Target sequence, a C_GCAxxG_C_C family protein from Clostridia: MGKHEETQEKALNYFNSGYNCCESVVLAVCDQLGVDKELPLKIATPFGSGMSRNGSNCGALNAAFICMGMVKGRKTNEDSRDDSYLPADKVFGKFKEKYGTSCCYDITGINLRDPEEVAKKKDWMHNELCGPLVKQVTQWVMEEINKK

Starting antibody Fv sequence: VH: EVQLQQSGPELVQPGASVKISCKTSGYSIDILLMHWVKQSHGKSLEWIGGIQILRERASYKQSFKDKATLTVDKSSSTAYMELNSLTSEDSAVYYCATNGFAYWGQGTLVTVSA VL: DILLTQSPAILSVSPGERVSFSCRASQSIIEFLHWFQQRINGSPRLLIEYADTLVSGIPSRFSGSGSGTDFTLTINSVESEDIADYYCQQVYSSSPTFGSGTKLEIK

Modelled complex:
């Protein structure tokens, strides 16, 4: 529990500094793994905001899948998919169990393409929903990455 | 810290309806999906259903689809379960639970008697 | 529905003893198994989530293990306050189910 707290706080710090939820988790995990962040950050960008503000799959959960790919993804089509599928599915399952959905709009109740709704609710969504989600998903990712 | 406060015990007649409340400590990531659970005297726990608070979307165990109705009043941060057409088989303690099943209400005893 | 079989129905032990509770699932639920304690007249209290993760605030004498179909809750050294019913719960499917419970008695 406490040994992943530093990475969780890094992810929240990235999120508070203007990165989206997907980028924030990916950056924090990259820092912890000591890997170059440039390409992972670029890959992560459009998966934030419920996938480019569609209110679709949660950006933090998308980041978990990107991170599992970076660590456990296949090197060729002859390697097993399960090396990344199994740990990714555990994070997905925990997310669904805790929140009942993987969908950003279902979680927040906020239409990210409505400027008035966003302006009214963005601070609340950031501080009370998405920030804590970024931290929680980062924890689950680090737990799976550190497993043998 | 999440606290779930349920309404008090109910003594009701067969055939009546009852509505149980579960008041939350406000909105947070810990209170996105509210579960309801039945426990008959001396028996195990039985999941009734759950409701996604912000979308007000409920799902039910099949055996409870015609018995229970889950709703939410977002302005008062209160979840509700209504049980209809009560029989003695509905006499039980009913719990609300959230954040997975990490936080539980204190339970509401429903007694159905003639 | 995923059936959870808890055994035995009753455990009777002396203070300080190590005790283990068994829960078997009718199909693999990977690690999606929770353990609860329920004292008389109390609400269920989550002890272990996801098979082996000790919940914050729960004494370290409690531990969980297992994956797939066979799961174990262990109390390393039983204390009198541990008198309760213990339930396992699967959260793998969209319709969670509970085991029938094991009652812990202290001799």

Antibody residues are labeled HC (heavy chain) or LC (light chain), and unlabeled residues belong to the target. Numbering runs sequentially along each chain. All structures here were modeled, and every effect on binding is a prediction, not a measurement.

The site was largely helical. On one side, the LC faced a charged stretch containing Lys90, Lys94, Glu97 and Lys98. On the other, the HC covered a hydrophobic patch of Tyr99, Leu129, Pro132 and Leu133 and reached across to Asp106 and Thr108. Each variant was made from, and compared with, the parent sequence, meaning the best design at that point.

## Variant 1: HC 101

With aspartate in place of HC Phe101, in CDR-H3, the antibody was predicted to bind far better. The phenylalanine had only grazed Glu97, and the aspartate made no lasting contact with the target. LC Tyr50 also lost its contact with Lys98. These changes do not explain the gain, particularly as an acid is an unlikely partner for Glu97. This variant became the parent sequence.

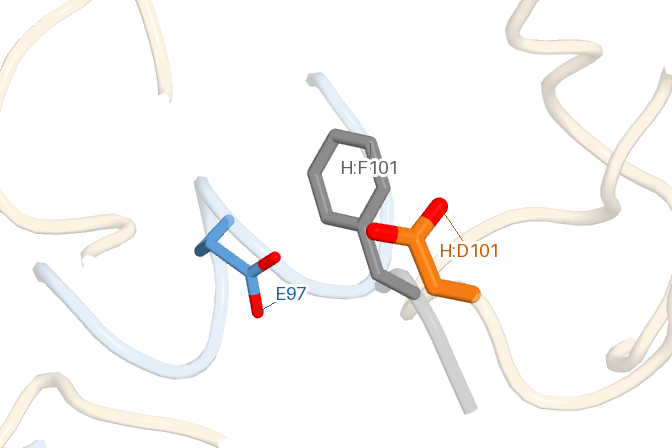
Aspartate in place of HC Phe101 near Glu97, with the old side chain in gray, the new one in orange and the target in blue. Each close-up shows one of several predicted models, with close polar atoms joined by dashes; a bond that most other predictions lack is treated as absent in the text.

## Variant 2: LC 50

Glycine in place of LC Tyr50, in CDR-L2, made predicted binding much worse. The tyrosine had lain against Lys94 and hydrogen-bonded to both its backbone and Glu97. With glycine, the complex could not be modeled reliably. An aromatic ring suits the long hydrocarbon stem of a lysine, and glycine offers neither that surface nor a polar tip, which probably accounts for the loss. The tyrosine stayed.

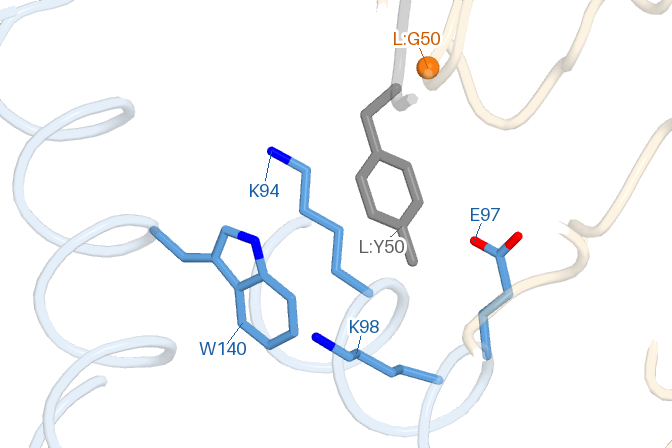
Glycine in place of LC Tyr50, shown with Lys94, Glu97, Lys98 and Trp140.

## Variant 3: HC 99

Serine in place of HC Asn99, in CDR-H3, left predicted binding about the same. The asparagine had hydrogen-bonded to the backbone of Lys98, whereas the shorter serine only brushed that residue. The bond therefore seemed to contribute little, perhaps because water can satisfy such polar groups nearly as well. The parent sequence was kept.

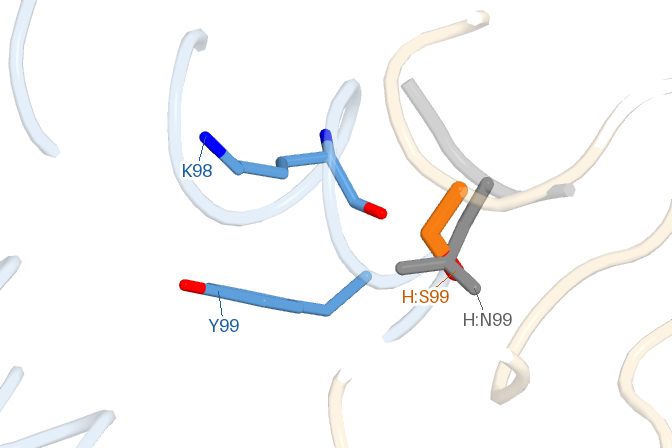
Serine in place of HC Asn99, beside Lys98 and Tyr99.

## Variant 4: HC 29 and 33

This variant carried proline in place of HC Ile29 and isoleucine in place of HC Leu33, both in CDR-H1, and was predicted to bind far worse. HC Ile29 had nestled among Tyr99, Leu129, Pro132 and Leu133, but proline reached only Glu128 and Leu129. HC Ile33 touched Tyr99 and Gly100 just as the leucine had. Withdrawal from the hydrophobic patch was the likelier cause, although neither mutation was tested alone. Both were discarded.

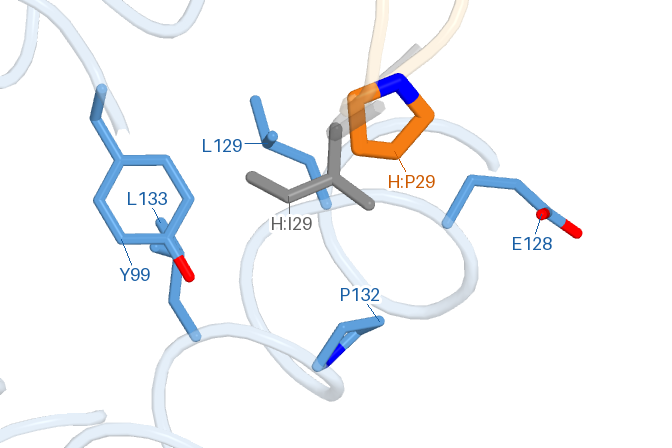
Proline in place of HC Ile29, shown with Tyr99, Glu128, Leu129, Pro132 and Leu133.

## Variant 5: HC 28 and LC 32

Phenylalanine in place of HC Ser28, together with glutamine in place of LC Phe32, gave much worse predicted binding. The serine had been at the fringe of Leu129, while LC Phe32, in CDR-L1, had rested on Gly93 and Lys94. No trustworthy model of the new complex emerged. A glycine leaves an open spot on a helix that a flat ring can cover, so glutamine may have fitted poorly, but the added HC bulk could also have interfered. Neither mutation was kept.

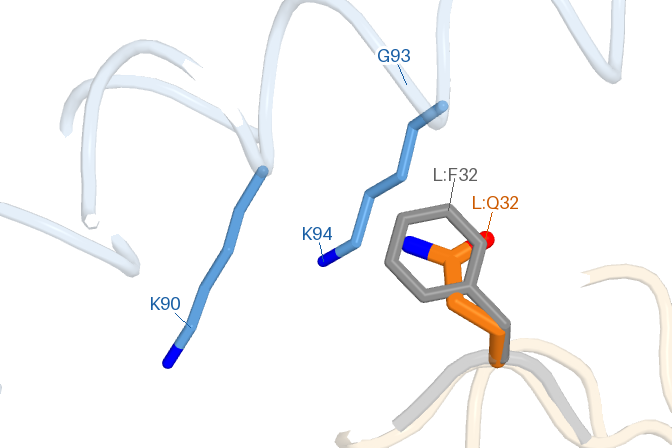
Glutamine in place of LC Phe32, overlaid on the parent's pose beside Lys90, Gly93 and Lys94.

## Variant 6: HC 27 and 54

Threonine in place of HC Tyr27 and tyrosine in place of HC Leu54 produced a variant predicted to bind far worse. HC Tyr27 had hydrogen-bonded to the backbone of Ile107 and leaned on Trp124, and the short threonine held on to neither. In CDR-H2, the new HC Tyr54 met Trp124 instead of the leucine's partner, Thr108. A ring at this position apparently did not make up for the lost contacts, and the parent sequence stood.

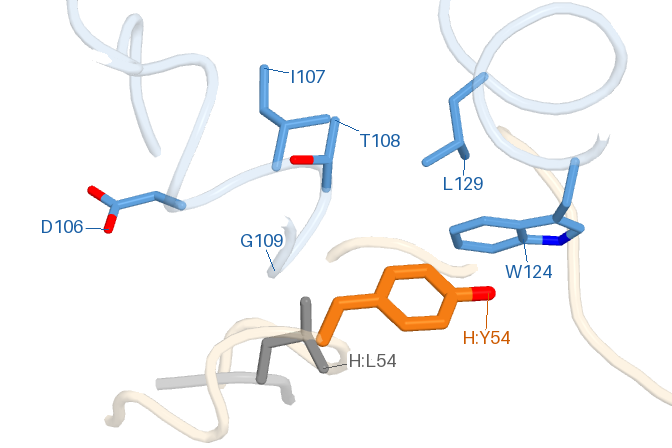
Tyrosine in place of HC Leu54, shown with Asp106, Ile107, Thr108, Gly109 and Trp124.

## Variant 7: HC 29 and 34

With valine in place of HC Ile29 and leucine in place of HC Met34, the antibody was predicted to bind better. Valine, branched like isoleucine but one carbon smaller, preserved the contacts with Tyr99, Leu129, Pro132 and Leu133. Neither residue at HC 34 engaged the target consistently. A subtle change in the seating of CDR-H1 is possible, but the contacts do not show why the pair helped or which mutation mattered. Both entered the parent sequence.

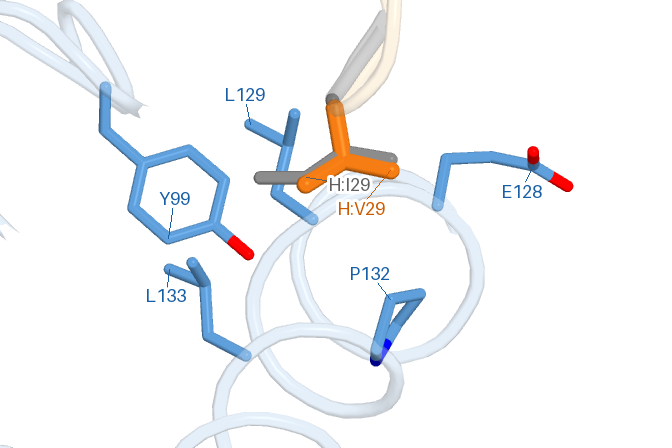
Valine in place of HC Ile29, among Tyr99, Leu129, Pro132 and Leu133.

## Variant 8: LC 32, 50 and 52

Tyrosine in place of LC Phe32, arginine in place of LC Tyr50 and glutamine in place of LC Asp52 together made predicted binding much worse. LC Tyr32 kept Gly93 but traded Lys94 for Glu97. LC Arg50 formed a salt bridge with Glu97 and still touched Lys94, but lacked the bond to its backbone. LC 52 remained clear of the target.

The HC shifted too, gaining some contacts while HC Tyr27 lost its bond to Ile107 and HC Val29 left Leu129. An attractive new charge pair evidently could not offset the wider rearrangement, and the variant was dropped.

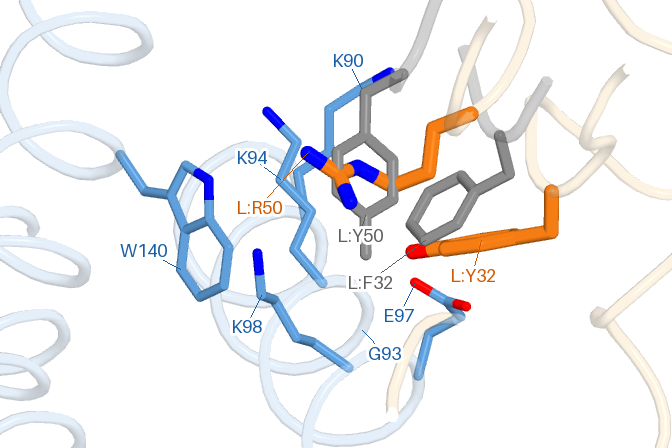
Arginine in place of LC Tyr50 and tyrosine in place of LC Phe32, shown with Gly93, Lys94, Glu97 and Lys98.

## Variant 9: HC 29, HC 32 and LC 50

This variant combined proline in place of HC Val29, phenylalanine in place of HC Leu32 and glutamate in place of LC Tyr50. It was predicted to bind far worse. The original residues had engaged the hydrophobic patch, Tyr99 and Ile107, and Lys94 and Glu97, respectively. Their replacements left the binding geometry uncertain. Proline may have distorted the loop, phenylalanine may have crowded it, and glutamate could have repelled Glu97. None was carried forward.

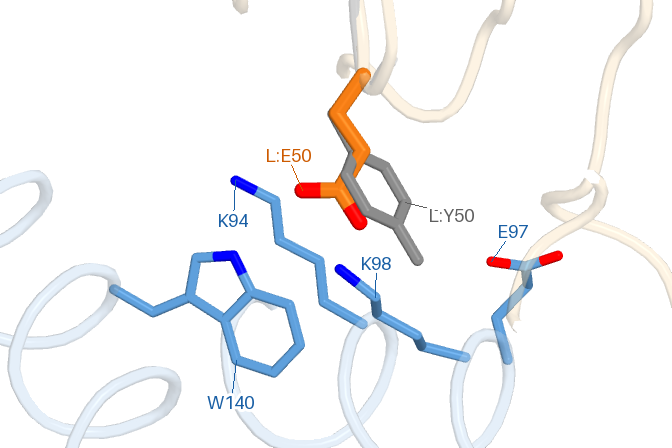
Glutamate in place of LC Tyr50, overlaid on the parent's pose near Lys94, Glu97 and Lys98.

## Variant 10: HC 52, HC 54 and LC 50

Tyrosine in place of HC Gln52, serine in place of HC Leu54 and methionine in place of LC Tyr50 led to much worse predicted binding. In the parent sequence, HC Gln52 had hydrogen-bonded to the backbone of Gly100, and HC Leu54 had covered Thr108. The variant could not be placed on the target with confidence. Methionine cannot reproduce the hydrogen bonds of LC Tyr50 and serine offers little nonpolar surface, but the individual effects could not be separated. The parent sequence remained.

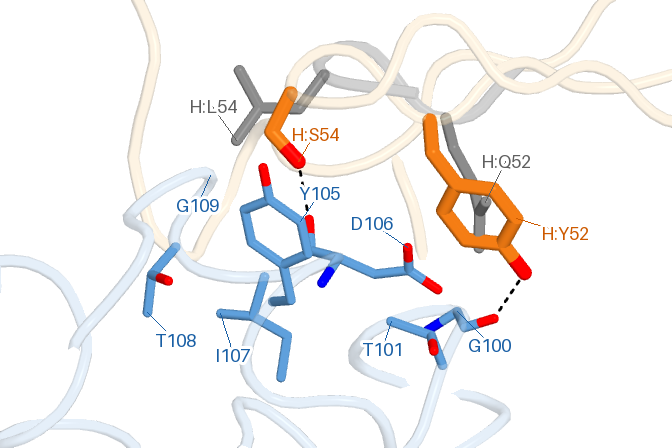
Serine in place of HC Leu54 and tyrosine in place of HC Gln52, shown with Gly100, Thr101, Asp106 and Thr108.

## Variant 11: HC 27, HC 33 and LC 32

With phenylalanine in place of HC Tyr27, tyrosine in place of HC Leu33 and leucine in place of LC Phe32, the antibody was predicted to bind far worse. HC Phe27, lacking the hydroxyl, lost the bond to Ile107 along with the contacts to Trp124 and Leu129. HC Tyr33 kept Tyr99 and added Gly100. LC Leu32 held Gly93 but not Lys94, and HC Val29 slipped off Leu133. Hydrophobic character alone seemed insufficient to stand in for the original rings, although the mutations were only tested together. All were set aside.

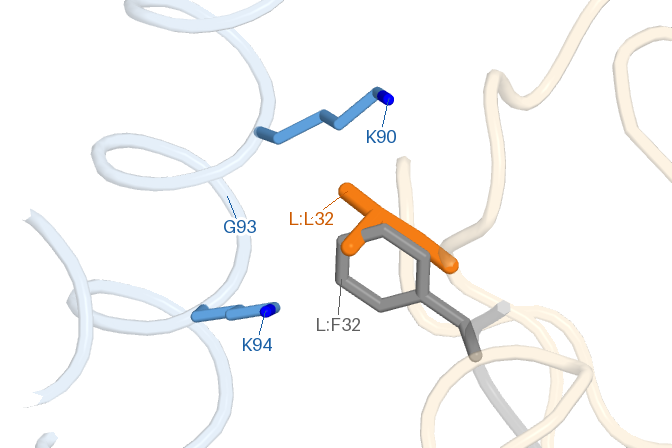
Leucine in place of LC Phe32, beside Lys90, Gly93 and Lys94.

## Variant 12: HC 28, 52 and 99

Alanine in place of HC Ser28, leucine in place of HC Gln52 and glycine in place of HC Asn99 gave worse predicted binding. The alanine, like the serine, stayed peripheral. HC Leu52 exchanged the hydrogen bond to Gly100 for close contact with Gly100, Thr101 and Asp106, while HC Gly99 gave up the bond to Lys98. Although unchanged, HC Tyr27 lost Ile107 and Trp124, and HC Val29 lost Leu129. The added contacts may have come at the expense of the CDR-H1 fit. The parent sequence was retained.

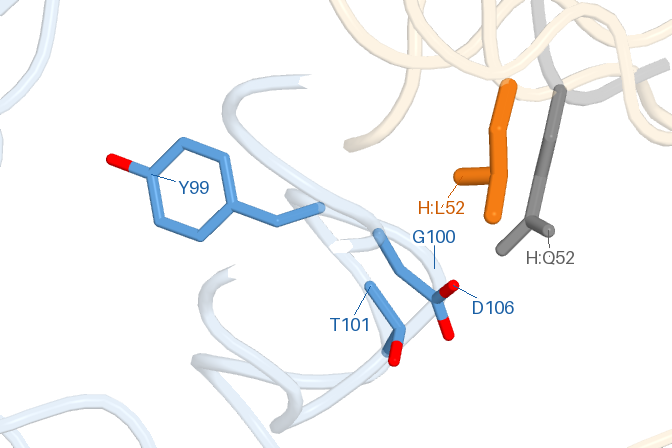
Leucine in place of HC Gln52, shown with Tyr99, Gly100, Thr101 and Asp106.

## Variant 13: HC 32

Asparagine in place of HC Leu32, in CDR-H1, was predicted to make binding far worse. The leucine had fitted against Tyr99 and Ile107, which the asparagine only skimmed. HC Leu33 also lost Tyr99, and HC Gln52 lost its bond to Gly100. Since asparagine is close to leucine in size but polar, this single mutation suggested that the spot called for a nonpolar side chain. The leucine stayed.

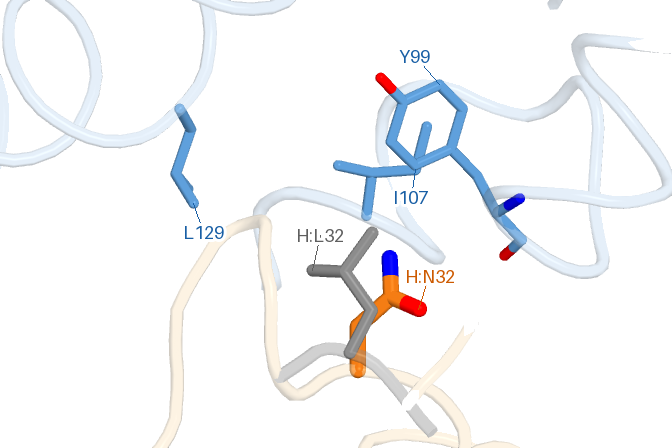
Asparagine in place of HC Leu32, near Tyr99, Ile107 and Leu129.

## Variant 14: HC 33, 54 and 101

Glutamine in place of HC Leu33, methionine in place of HC Leu54 and phenylalanine in place of HC Asp101 yielded a variant predicted to bind better. HC Gln33 touched Tyr99 more lightly than the leucine had. The long, flexible HC Met54 kept Thr108 and extended to Asp106 and Gly109. Restoring HC Phe101 removed a negative charge that, in the parent's model, had sat close to Glu97.

Broader coverage and less repulsion were both plausible contributors. However, aspartate at HC 101 had improved the prediction in variant 1, so phenylalanine could not be assumed to help by itself. The whole set passed into the parent sequence.

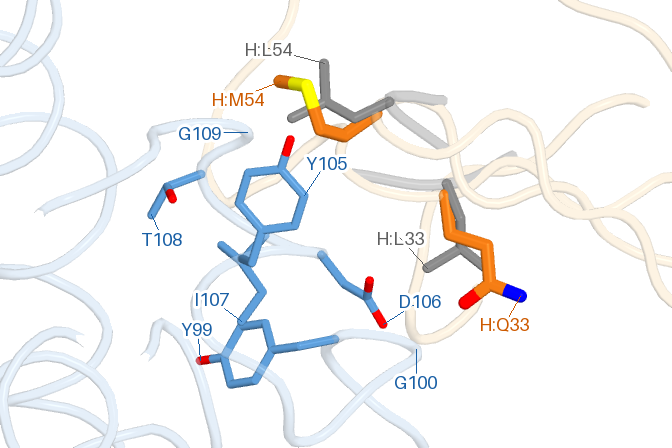
Methionine in place of HC Leu54 and glutamine in place of HC Leu33, shown with Tyr99, Gly100, Asp106, Thr108 and Gly109.

## Variant 15: LC 50

With histidine in place of LC Tyr50, predicted binding became far worse. Histidine still lay against Lys94 and hydrogen-bonded to Glu97, but it missed the Lys94 backbone, and LC Ile30 lost contact with Lys90. The smaller ring probably lacked the reach to do everything tyrosine had done. The mutation was rejected.

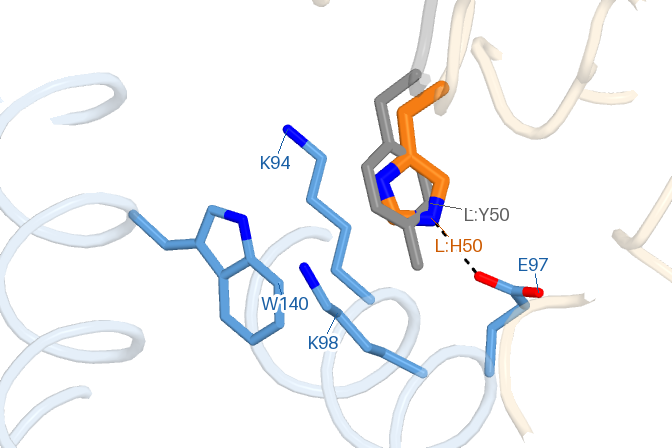
Histidine in place of LC Tyr50, shown with Lys94, Glu97, Lys98 and Trp140.

## The resulting design

Variant 14 was the best overall and was predicted to bind far better than the starting antibody, with a confidently modeled interface. It carried HC Val29, HC Gln33, HC Leu34 and HC Met54. HC 101 had returned to phenylalanine, and the LC was unchanged.

Final sequence: VH: EVQLQQSGPELVQPGASVKISCKTSGYSVDILQLHWVKQSHGKSLEWIGGIQIMRERASYKQSFKDKATLTVDKSSSTAYMELNSLTSEDSAVYYCATNGFAYWGQGTLVTVSA VL: DILLTQSPAILSVSPGERVSFSCRASQSIIEFLHWFQQRINGSPRLLIEYADTLVSGIPSRFSGSGSGTDFTLTINSVESEDIADYYCQQVYSSSPTFGSGTKLEIK

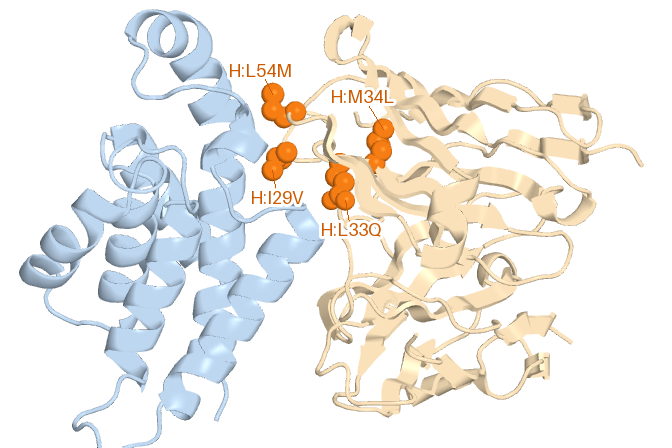
The final complex, with the target in pale blue, the antibody in pale orange and the side chains that differ from the start as orange spheres.

## What the predictions favor

On the hydrophobic side, the predictions favor a compact, branched side chain at HC 29 against Tyr99, Pro132 and Leu133, and leucine at HC 32 against Tyr99 and Ile107. Tyrosine suits HC 27, where it can cover Trp124 and Leu129 while bonding to the Ile107 backbone. A flexible nonpolar residue such as methionine suits HC 54, over Thr108, although that evidence came from combined mutations.

On the charged side, they favor aromatic rings along the helix: phenylalanine at LC 32 over Gly93 and Lys94, and above all tyrosine at LC 50, linking Lys94 and Glu97. Salt bridges completed the modeled interface, though these positions were never varied. HC Arg55 and HC Arg57 paired with Asp106, LC Glu31 with Lys90, Lys94 and Lys147, and LC Glu49 with Lys98.

The clearest things to avoid are replacing LC Tyr50 and putting a polar residue such as asparagine at HC 32. Proline at HC 29 and substitutions at HC 27 or LC 32 appeared only in combinations predicted to bind far worse. HC 33 and HC 99 seemed more open to change, while the preference at HC 101 remained unsettled.